Designing a nanobody against a YdhG-like protein

The target is a YdhG-like domain-containing protein from the Patescibacteria group, possibly just one domain of it. The site combines strands, loops and parts of helices, with exposed tyrosines and methionines among charged side chains.

Target sequence: MKTYKDINEYIKAIPKEFSPKVKEMREISKKLVPRGVESIKYGMPTIELNGKNFIHFASMKGHLGFYPAPSGIKAVEEELKKKGISFSKGCIRFPYDKPLPVPLITKVIKFRLKEEKSK

The binder is a 122-residue nanobody, numbered sequentially rather than by an antibody scheme.

Starting sequence: QVQLQESGGGLVQAGGSLRLSCAASGNISSEAAFGWYRQAPGKERELVAGILSEYNTDYADSVKGRFTISRDNAKNTVYLQMNSLKPEDTAVYYCAVDEYLSFGYSGKNAYWGQGTQVTVSS

Co-folded model of the target and the binder:
């Protein structure tokens, strides 16, 4: 049974081959969302902003799952299709055997930050 | 469009076990989150357990160590194994799925089942 109090505990508990991408996504998130608060929701790493869930990311069996909310995915949907990056309405899937597309992730997070400022 | 059907509820003696199943119809992403919630008479619905993957589970403090959530993507089914049942576990148990994870465990954009009754006698 897997329950985590924080992202550090999550990283220790997942298979070691998955942890590098979780760590990398965590560092990207800290840099781009310096006022964000780390937590665990749905049993996965979460960044909260202004008391609300902002983004999630999680180690899945075949990929790192990135949950930037449906609006974040829609904002980059054409680029995802053009680059052949797998996604659903709520999740972008990053294969473990490929580098994270940091410029794309940055674009998504910046869109979400701008969206939150307009609220 | 997603439809959820719970099963496996019933009457059981305290200390006993039940296994709830939630079968989903339609296409559900392997990255969708499922949750089991319960509502006792006169109380608000509360999260019991949530699952995204075998590495991403969450439990209410009141059920930790006794309940186990699991998922079979091939069968599009989520299970709740409930052991060491107590009269306080008596409630209607609901399954929900959230494909978007835009709101946490609030259930705001989730599809819900109709519920299955669990009654634990003393």
């Amino acid at each position: 049974m897997k329950t985590y109090k924080d992202i550090n505990e999550y990283i220790k508990a997942i298979p070691k081959e998955f942890s590098p991408k979780v760590k990398e996504m965590r560092e990207i998130s800290k840099k781009l969302v310096p006022r964000g608060v780390e937590s665990i929701k749905y049993g996965m790493p979460t960044i909260e902003l202004n008391g609300k869930n902002f983004i999630h990311f999680a180690s899945m069996k075949g990929h790192l799952g990135f949950y930037p909310a449906p609006s974040g995915i829609k904002a980059v949907e054409e680029e995802l299709k053009k680059k052949g990056i797998s996604f659903s309405k709520g999740c972008i899937r990053f294969p473990y055997d490929k580098p994270l597309p940091v410029p794309l992730i940055t674009k998504v997070i910046k869109f979400r930050l701008k969206e939150e400022k307009s609220k | 469009q997603v439809q959820l059907q719970e099963s496996g509820g019933g009457l059981v003696q305290a200390g006993g076990s039940l296994r709830l199943s939630c079968a989903a119809s339609g296409n559900i992403s392997s990255e969708a989150a499922f949750g089991w919630y319960r509502q006792a008479p006169g109380k608000e619905r509360e999260l019991v357990a949530g699952i995204l993957s075998e590495y991403n589970t969450d439990y209410a403090d009141s059920v930790k160590g006794r309940f186990t959530i699991s998922r079979d993507n091939a069968k599009n089914t989520v299970y709740l194994q409930m052991n060491s049942l107590k009269p306080e576990d008596t409630a209607v148990y609901y399954c929900a799925v959230d494909e978007y994870l835009s709101f946490g465990y609030s259930g705001k954009n989730a599809y819900w089942g109709q519920g299955t009754q669990v009654t634990v006698s003393s």

Every structure and every effect on binding here comes from computation, not experiment. Each trial modifies the incumbent, the best design so far. Residues belong to the binder unless marked as the target's.

1. Q: T57 in CDR2 hydrogen-bonds to the backbone of target K2, and Y100 in CDR3 lies against target P70 and K89. Good or bad for predicted binding: T57I with Y100A? A: Good, and both are kept. I57 trades the hydrogen bond for contact with target M1, a plausible greasy partner. A100 still reaches target P70, suggesting that the ring is dispensable, and L101 gains target H56.

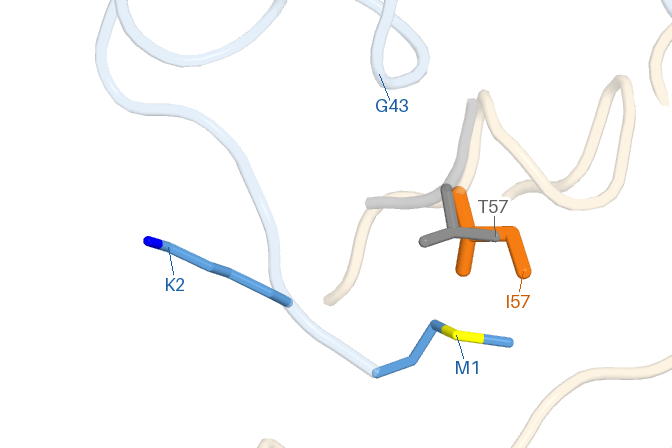
T57I near target M1, K2 and G43, with the old side chain gray, the new one orange and target residues blue. Only one of the repeated predictions is pictured each time, with dashes for its possible hydrogen bonds; the text counts only contacts that most of the models share.

2. Q: L52 in CDR2 nestles against target M44, M60 and Y67, while G104 in CDR3 makes a backbone hydrogen bond to target Y42. Should L52F with G104I be considered a predicted gain-of-binding variant? A: No, it loses binding. F52 keeps the same partners and I104 meets target Y42, N53 and H56, but E31 loses its backbone hydrogen bond to target Y67. Added bulk may displace the neighboring loop.

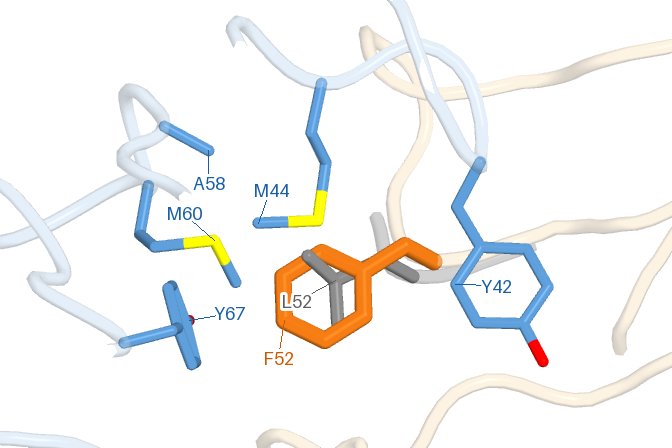
L52F among target Y42, M44, A58, M60 and Y67.

3. Q: E31 in CDR1 forms a salt bridge with target R93 and contacts target H63, Y67 and C91; D58 in CDR2 rests on target Y42. Tag the prediction for E31D with D58Y: better, worse or tie? A: Better, and both carry forward. The shorter D31 preserves the salt bridge and hydrogen bonds. Y58 meets target Y42, where a ring may suit better than a carboxylate, though neither replacement is tested alone.

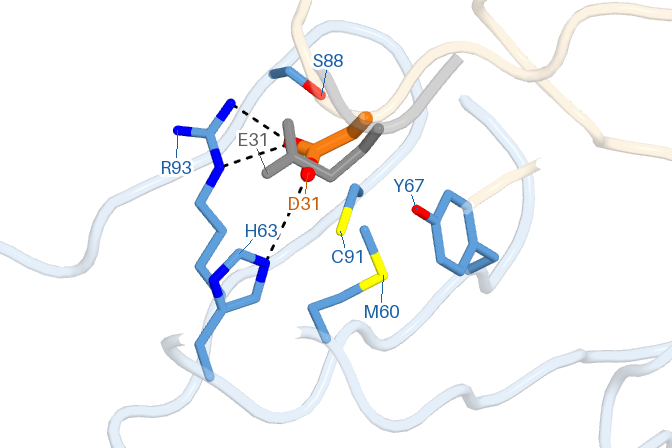
E31D beside target H63, Y67, C91 and R93.

4. Q: S29 in CDR1 grazes target S88 and R93, and Y59 in CDR2 leans on target M1. Could S29R with Y59R cost the binder some of its modelled grip? A: Yes, the grip loosens. R29 brings a positive charge close to target R93, which probably repels it. R59 gives up target M1 and only brushes target T3.

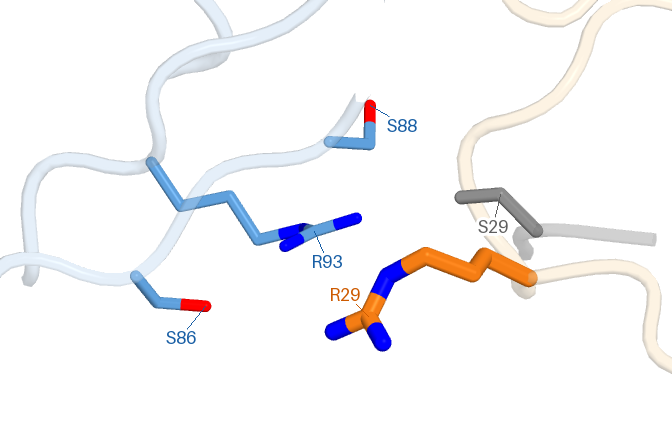
S29R near target S86, S88 and R93.

5. Q: Y58 contacts target Y42. In CDR3, A100 contacts target P70, E99 skims target G90, and F103 skims target N53 and H56. Would Y58D, E99L, A100G and F103G together help or hurt the predicted interaction? A: Hurt. D58 touches target K2 and Y42, but L99 and G100 make only faint contacts and G103 none that persists. Losing two rings and loosening CDR3 with glycines could both contribute.

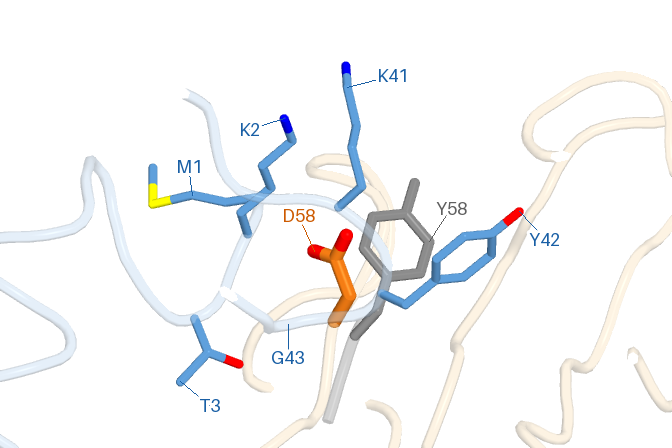
Y58D with target M1, K2, T3, K41, Y42 and G43.

6. Q: A32 in CDR1 has no lasting target contact, and Y105 in CDR3 sits against target Y42. Good or bad for computed binding: A32S with Y105F? A: Neither good nor bad, so the incumbent stays. S32 remains uninvolved and F105 keeps the contact, suggesting that the tyrosine hydroxyl adds little here.

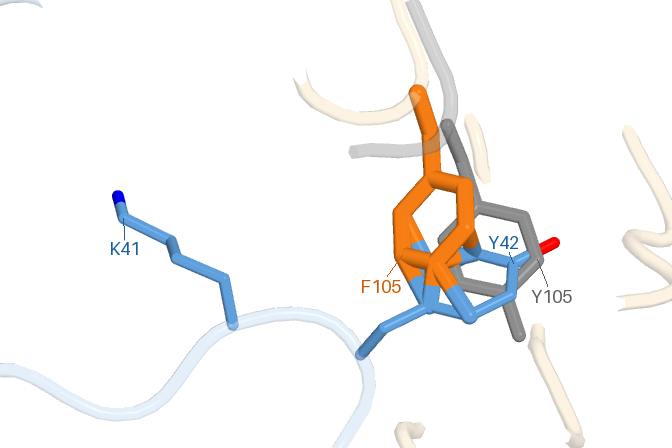
Y105F next to target K41 and Y42.

7. Q: A33 in CDR1 now makes no consistent contact, and G104 only skims target Y42 and N53. Should A33L with G104I count as a predicted gain-of-binding variant? A: Yes, it gains binding and becomes the incumbent. Both new side chains settle against target Y42, plausibly burying more of its ring. Y105 shifts toward target N53, and D31 gains a hydrogen bond to target S88. Since G104I also appears in trial 2, suspicion for that loss moves toward L52F, although the backgrounds differ.

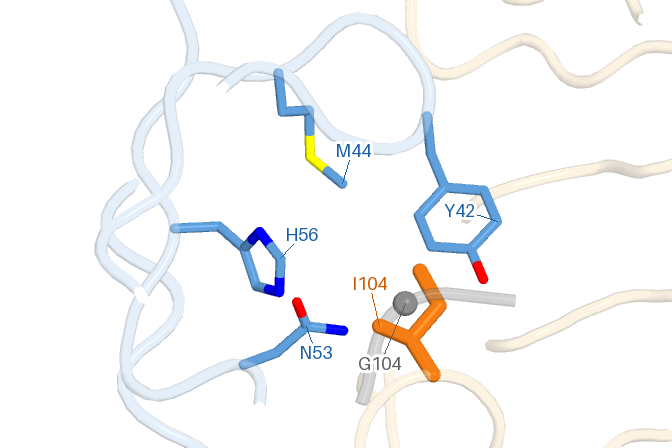
G104I among target Y42, M44, N53 and H56.

8. Q: L33 rests on target Y42. Y105 contacts target N53, F54, H56 and A69 and hydrogen-bonds to the backbone of target Y67. Is L33E with Y105W modelled as better, worse or a tie? A: Worse. E33 hardly reaches target Y42, and charge probably suits that ring poorly. W105 adds target P70 but lacks the hydrogen bond, while D31 loses its bond to target S88.

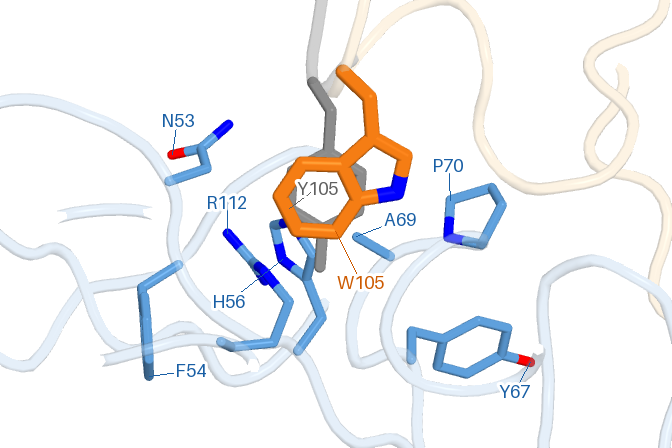
Y105W with target N53, F54, H56, Y67, A69 and P70.

9. Q: S30 in CDR1 brushes target M60, and Y105 holds the contacts just described. Could S30G with Y105M cost the binder some predicted grip? A: No, the grip stays about as before, and the incumbent stands. G30 remains marginal, and M105 lies against target I55, H56 and A69. Apparently neither the ring nor its hydrogen bond is essential, which casts more suspicion on L33E in trial 8.

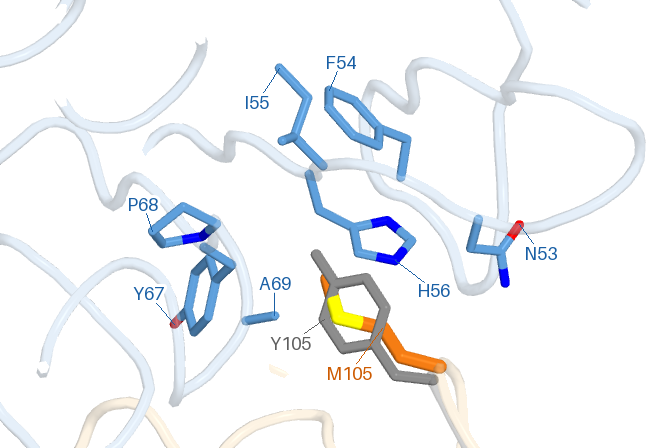
Y105M near target N53, I55, H56, Y67 and A69.

10. Q: S29 now hydrogen-bonds to target R93. Y55 in CDR2 covers target P15 and F18, and its backbone bonds to target Y4. Would S29D with Y55N help or hurt the modelled interaction? A: Hurt. Despite its opposite charge, D29 only grazes target R93. N55 keeps the backbone bond and touches target I14 but leaves target P15 and F18, a hydrophobic patch that probably prefers a ring.

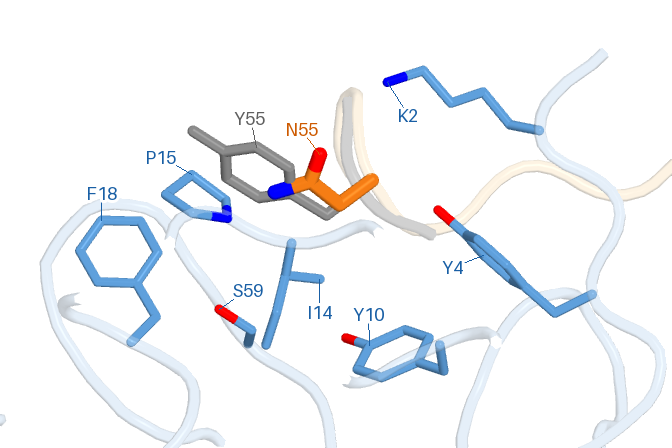
Y55N with target Y4, I14, P15 and F18.

11. Q: L52 contacts target M44, M60 and Y67, and Y55 covers target P15 and F18. A100 now touches target K89, and L101 in CDR3 meets target M44, H56 and Y67. Good or bad for predicted binding: L52M, Y55G, A100Y and L101F? A: Bad, by a wide margin. M52, Y100 and F101 keep the same partners, but G55 merely skims target Y4. The missing ring is a likely cause, though D31 also loses target Y67 and S53 loses target M60.

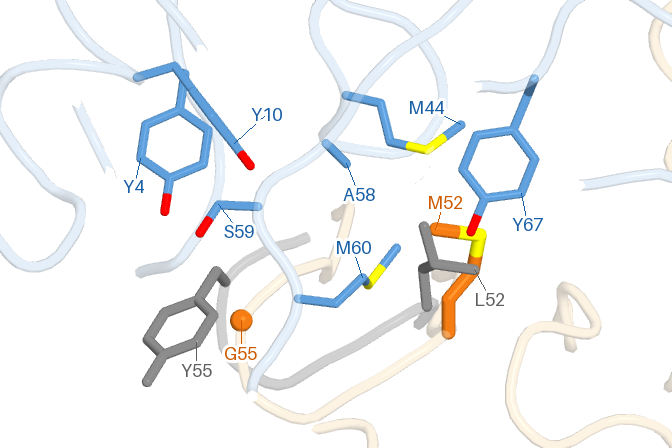
Y55G and L52M with target Y4, Y10, M44, M60 and Y67.

12. Q: S29 bonds to target R93, and A100 touches target K89. Is S29N with A100K a gain-of-binding variant in the prediction? A: No, it loses binding. N29 drops the hydrogen bond, as D29 does, so serine may simply fit best. K100 contacts target P70 and K89, where lysine beside lysine may be unfavorable.

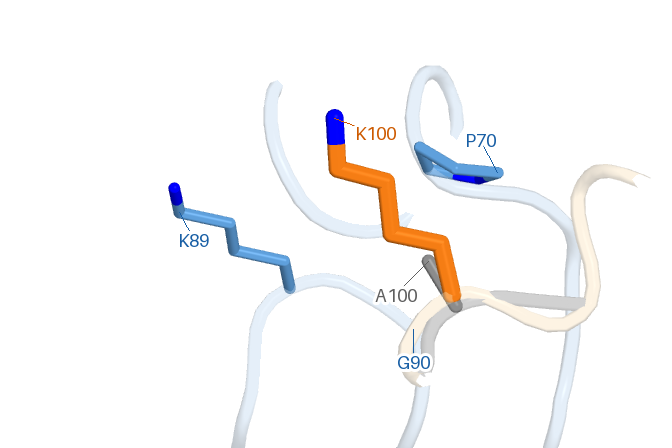
A100K near target P70, K89 and G90.

13. Q: Y59 now only brushes target T3, while L101 lies against target M44, H56 and Y67. Which tag fits the computed binding of Y59R with L101A: better, worse or tie? A: Worse. R59 stays peripheral, and A101 retains just a faint touch on target Y67. The shorter side chain probably leaves a gap in the hydrophobic center.

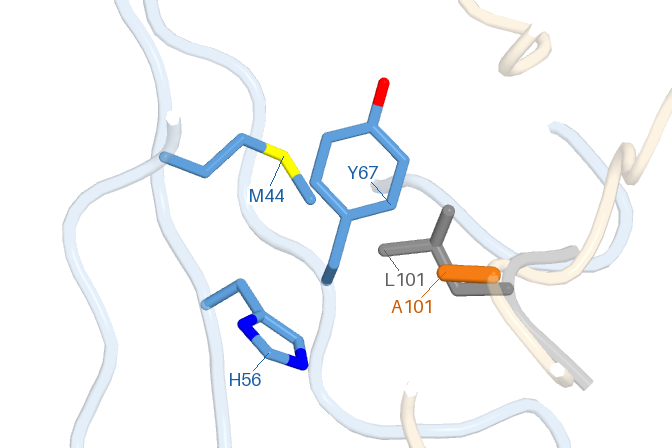
L101A facing target M44, H56 and Y67.

14. Q: D31 pairs with target R93, Y55 covers target P15 and F18, Y58 contacts target Y42, and S102 in CDR3 skims target P70. Could D31N, Y55R, Y58R and S102G cost the binder some expected grip? A: Yes, the grip loosens drastically. The variant cannot be placed reliably on the target, so its contacts are unknown. Removing an acid and swapping two rings for arginines plausibly clashes with a site bearing several positive charges.

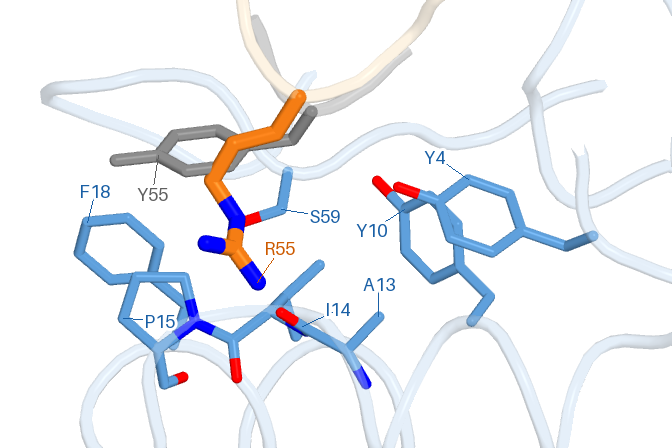
Y55R near target Y4, Y10, P15 and F18, with the variant laid onto the earlier design's pose.

15. Q: L52 and L101 share target M44 and Y67, with L52 also reaching target M60 and L101 target H56. Would L52W with L101R help or hurt the predicted interaction? A: Hurt, severely. W52 contacts target Y42 and M44, abandoning target M60 and Y67, while R101 puts charge against target M44 and Y67. D31 loses two hydrogen bonds, suggesting that this center tolerates bulk or charge poorly.

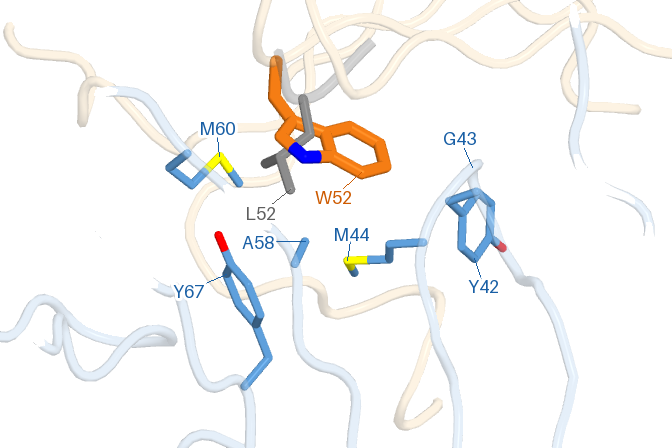
L52W among target Y42, M44, A58, M60 and Y67.

16. Q: Y59 grazes target T3, and I104 presses against target Y42. Good or bad for modelled binding: Y59R with I104Y? A: Bad. R59 again hardly engages, while Y104 spreads over target K41, Y42 and N53, and Y105 loses its hydrogen bond. These contacts offer no clear explanation. Y59R has now appeared in three losing variants, though never alone.

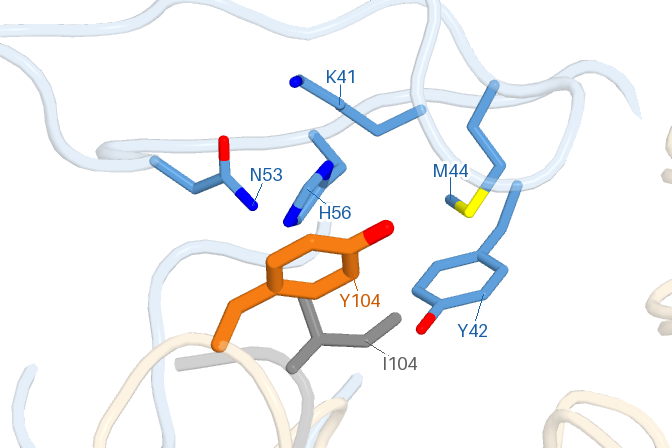
I104Y with target K41, Y42, M44, N53 and H56.

17. Q: D31 engages target Y67, S88, C91 and R93, and L52 sits against target M44, M60 and Y67. Should D31N with L52R be considered a predicted gain-of-binding variant? A: No, it loses heavily, and no trustworthy bound arrangement emerges. Asparagine cannot form the salt bridge, and arginine would bring charge into a greasy patch; either could be responsible.

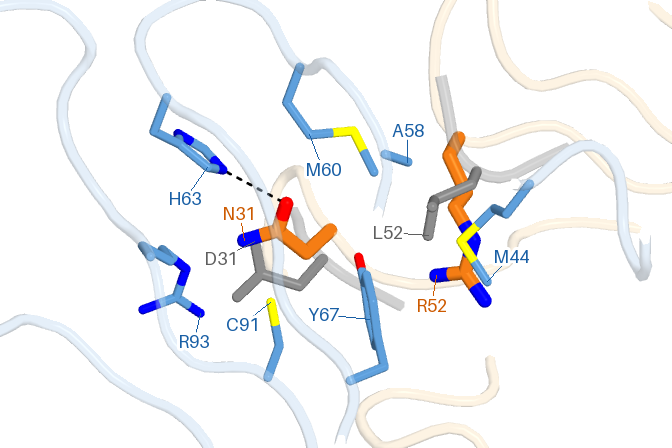
D31N and L52R with target M44, M60, H63, Y67, C91 and R93.

18. Q: F34 in CDR1, like K108 and N109 in CDR3, makes no lasting target contact, while Y105 lies along target N53, F54, H56 and A69. Tag the prediction for F34M, Y105F, K108P and N109D: better, worse or tie? A: Better, and all four are kept. D109 forms a salt bridge with target K89, and A100 regains target P70. M34, F105 and P108 have no persistent target contact. The new charge pair is the most visible explanation, but changes in loop shape or the loss of a positive charge may also help.

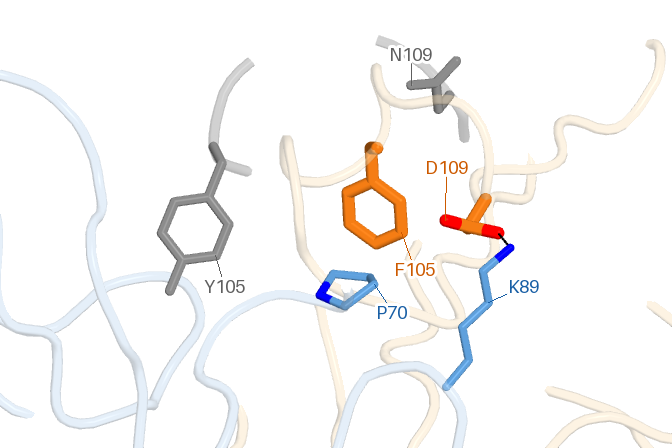
Y105F and N109D near target P70 and K89, with the old binder laid onto the new pose.

The design from trial 18 is the best overall, with a confidently modelled interface and far better predicted binding than the start. It carries E31D, A33L, F34M, T57I, D58Y, Y100A, G104I, Y105F, K108P and N109D.

Final sequence: QVQLQESGGGLVQAGGSLRLSCAASGNISSDALMGWYRQAPGKERELVAGILSEYNIYYADSVKGRFTISRDNAKNTVYLQMNSLKPEDTAVYYCAVDEALSFIFSGPDAYWGQGTQVTVSS

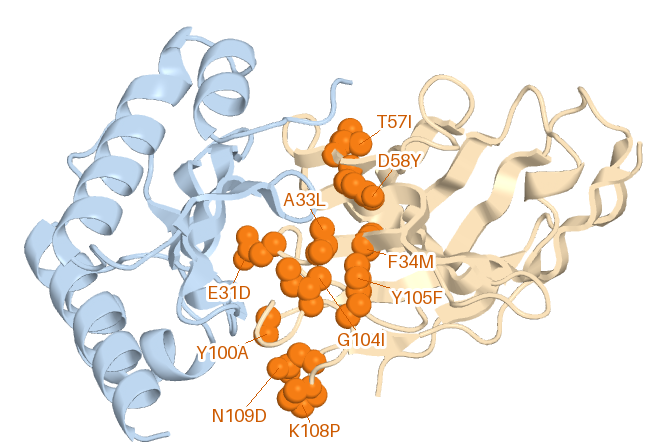
The final complex, with the target pale blue, the binder pale orange and side chains that differ from the start as orange spheres.

What does this target want? Because the replacements come in groups, each preference is an inference. The predictions favor leucines at binder positions 52 and 101 against target M44 and Y67, with L52 also reaching target M60. They favor hydrophobic cover for target Y42 from L33, Y58 and I104, alongside framework L47, and a ring at 55 over target P15 and F18. Around these, I57 meets target M1, N56 hydrogen-bonds to target Y10, and a small alanine at 100 suffices beside target P70. Acids at 31 and 109 suit target R93 and K89, while position 105 tolerates phenylalanine or methionine.

The predictions disfavor extra bulk at 52, shrinking 55 or 101, charge on the hydrophobic patches, removing the acid at 31, replacing S29 or introducing arginine at 59, and positive side chains beside target R93 or K89.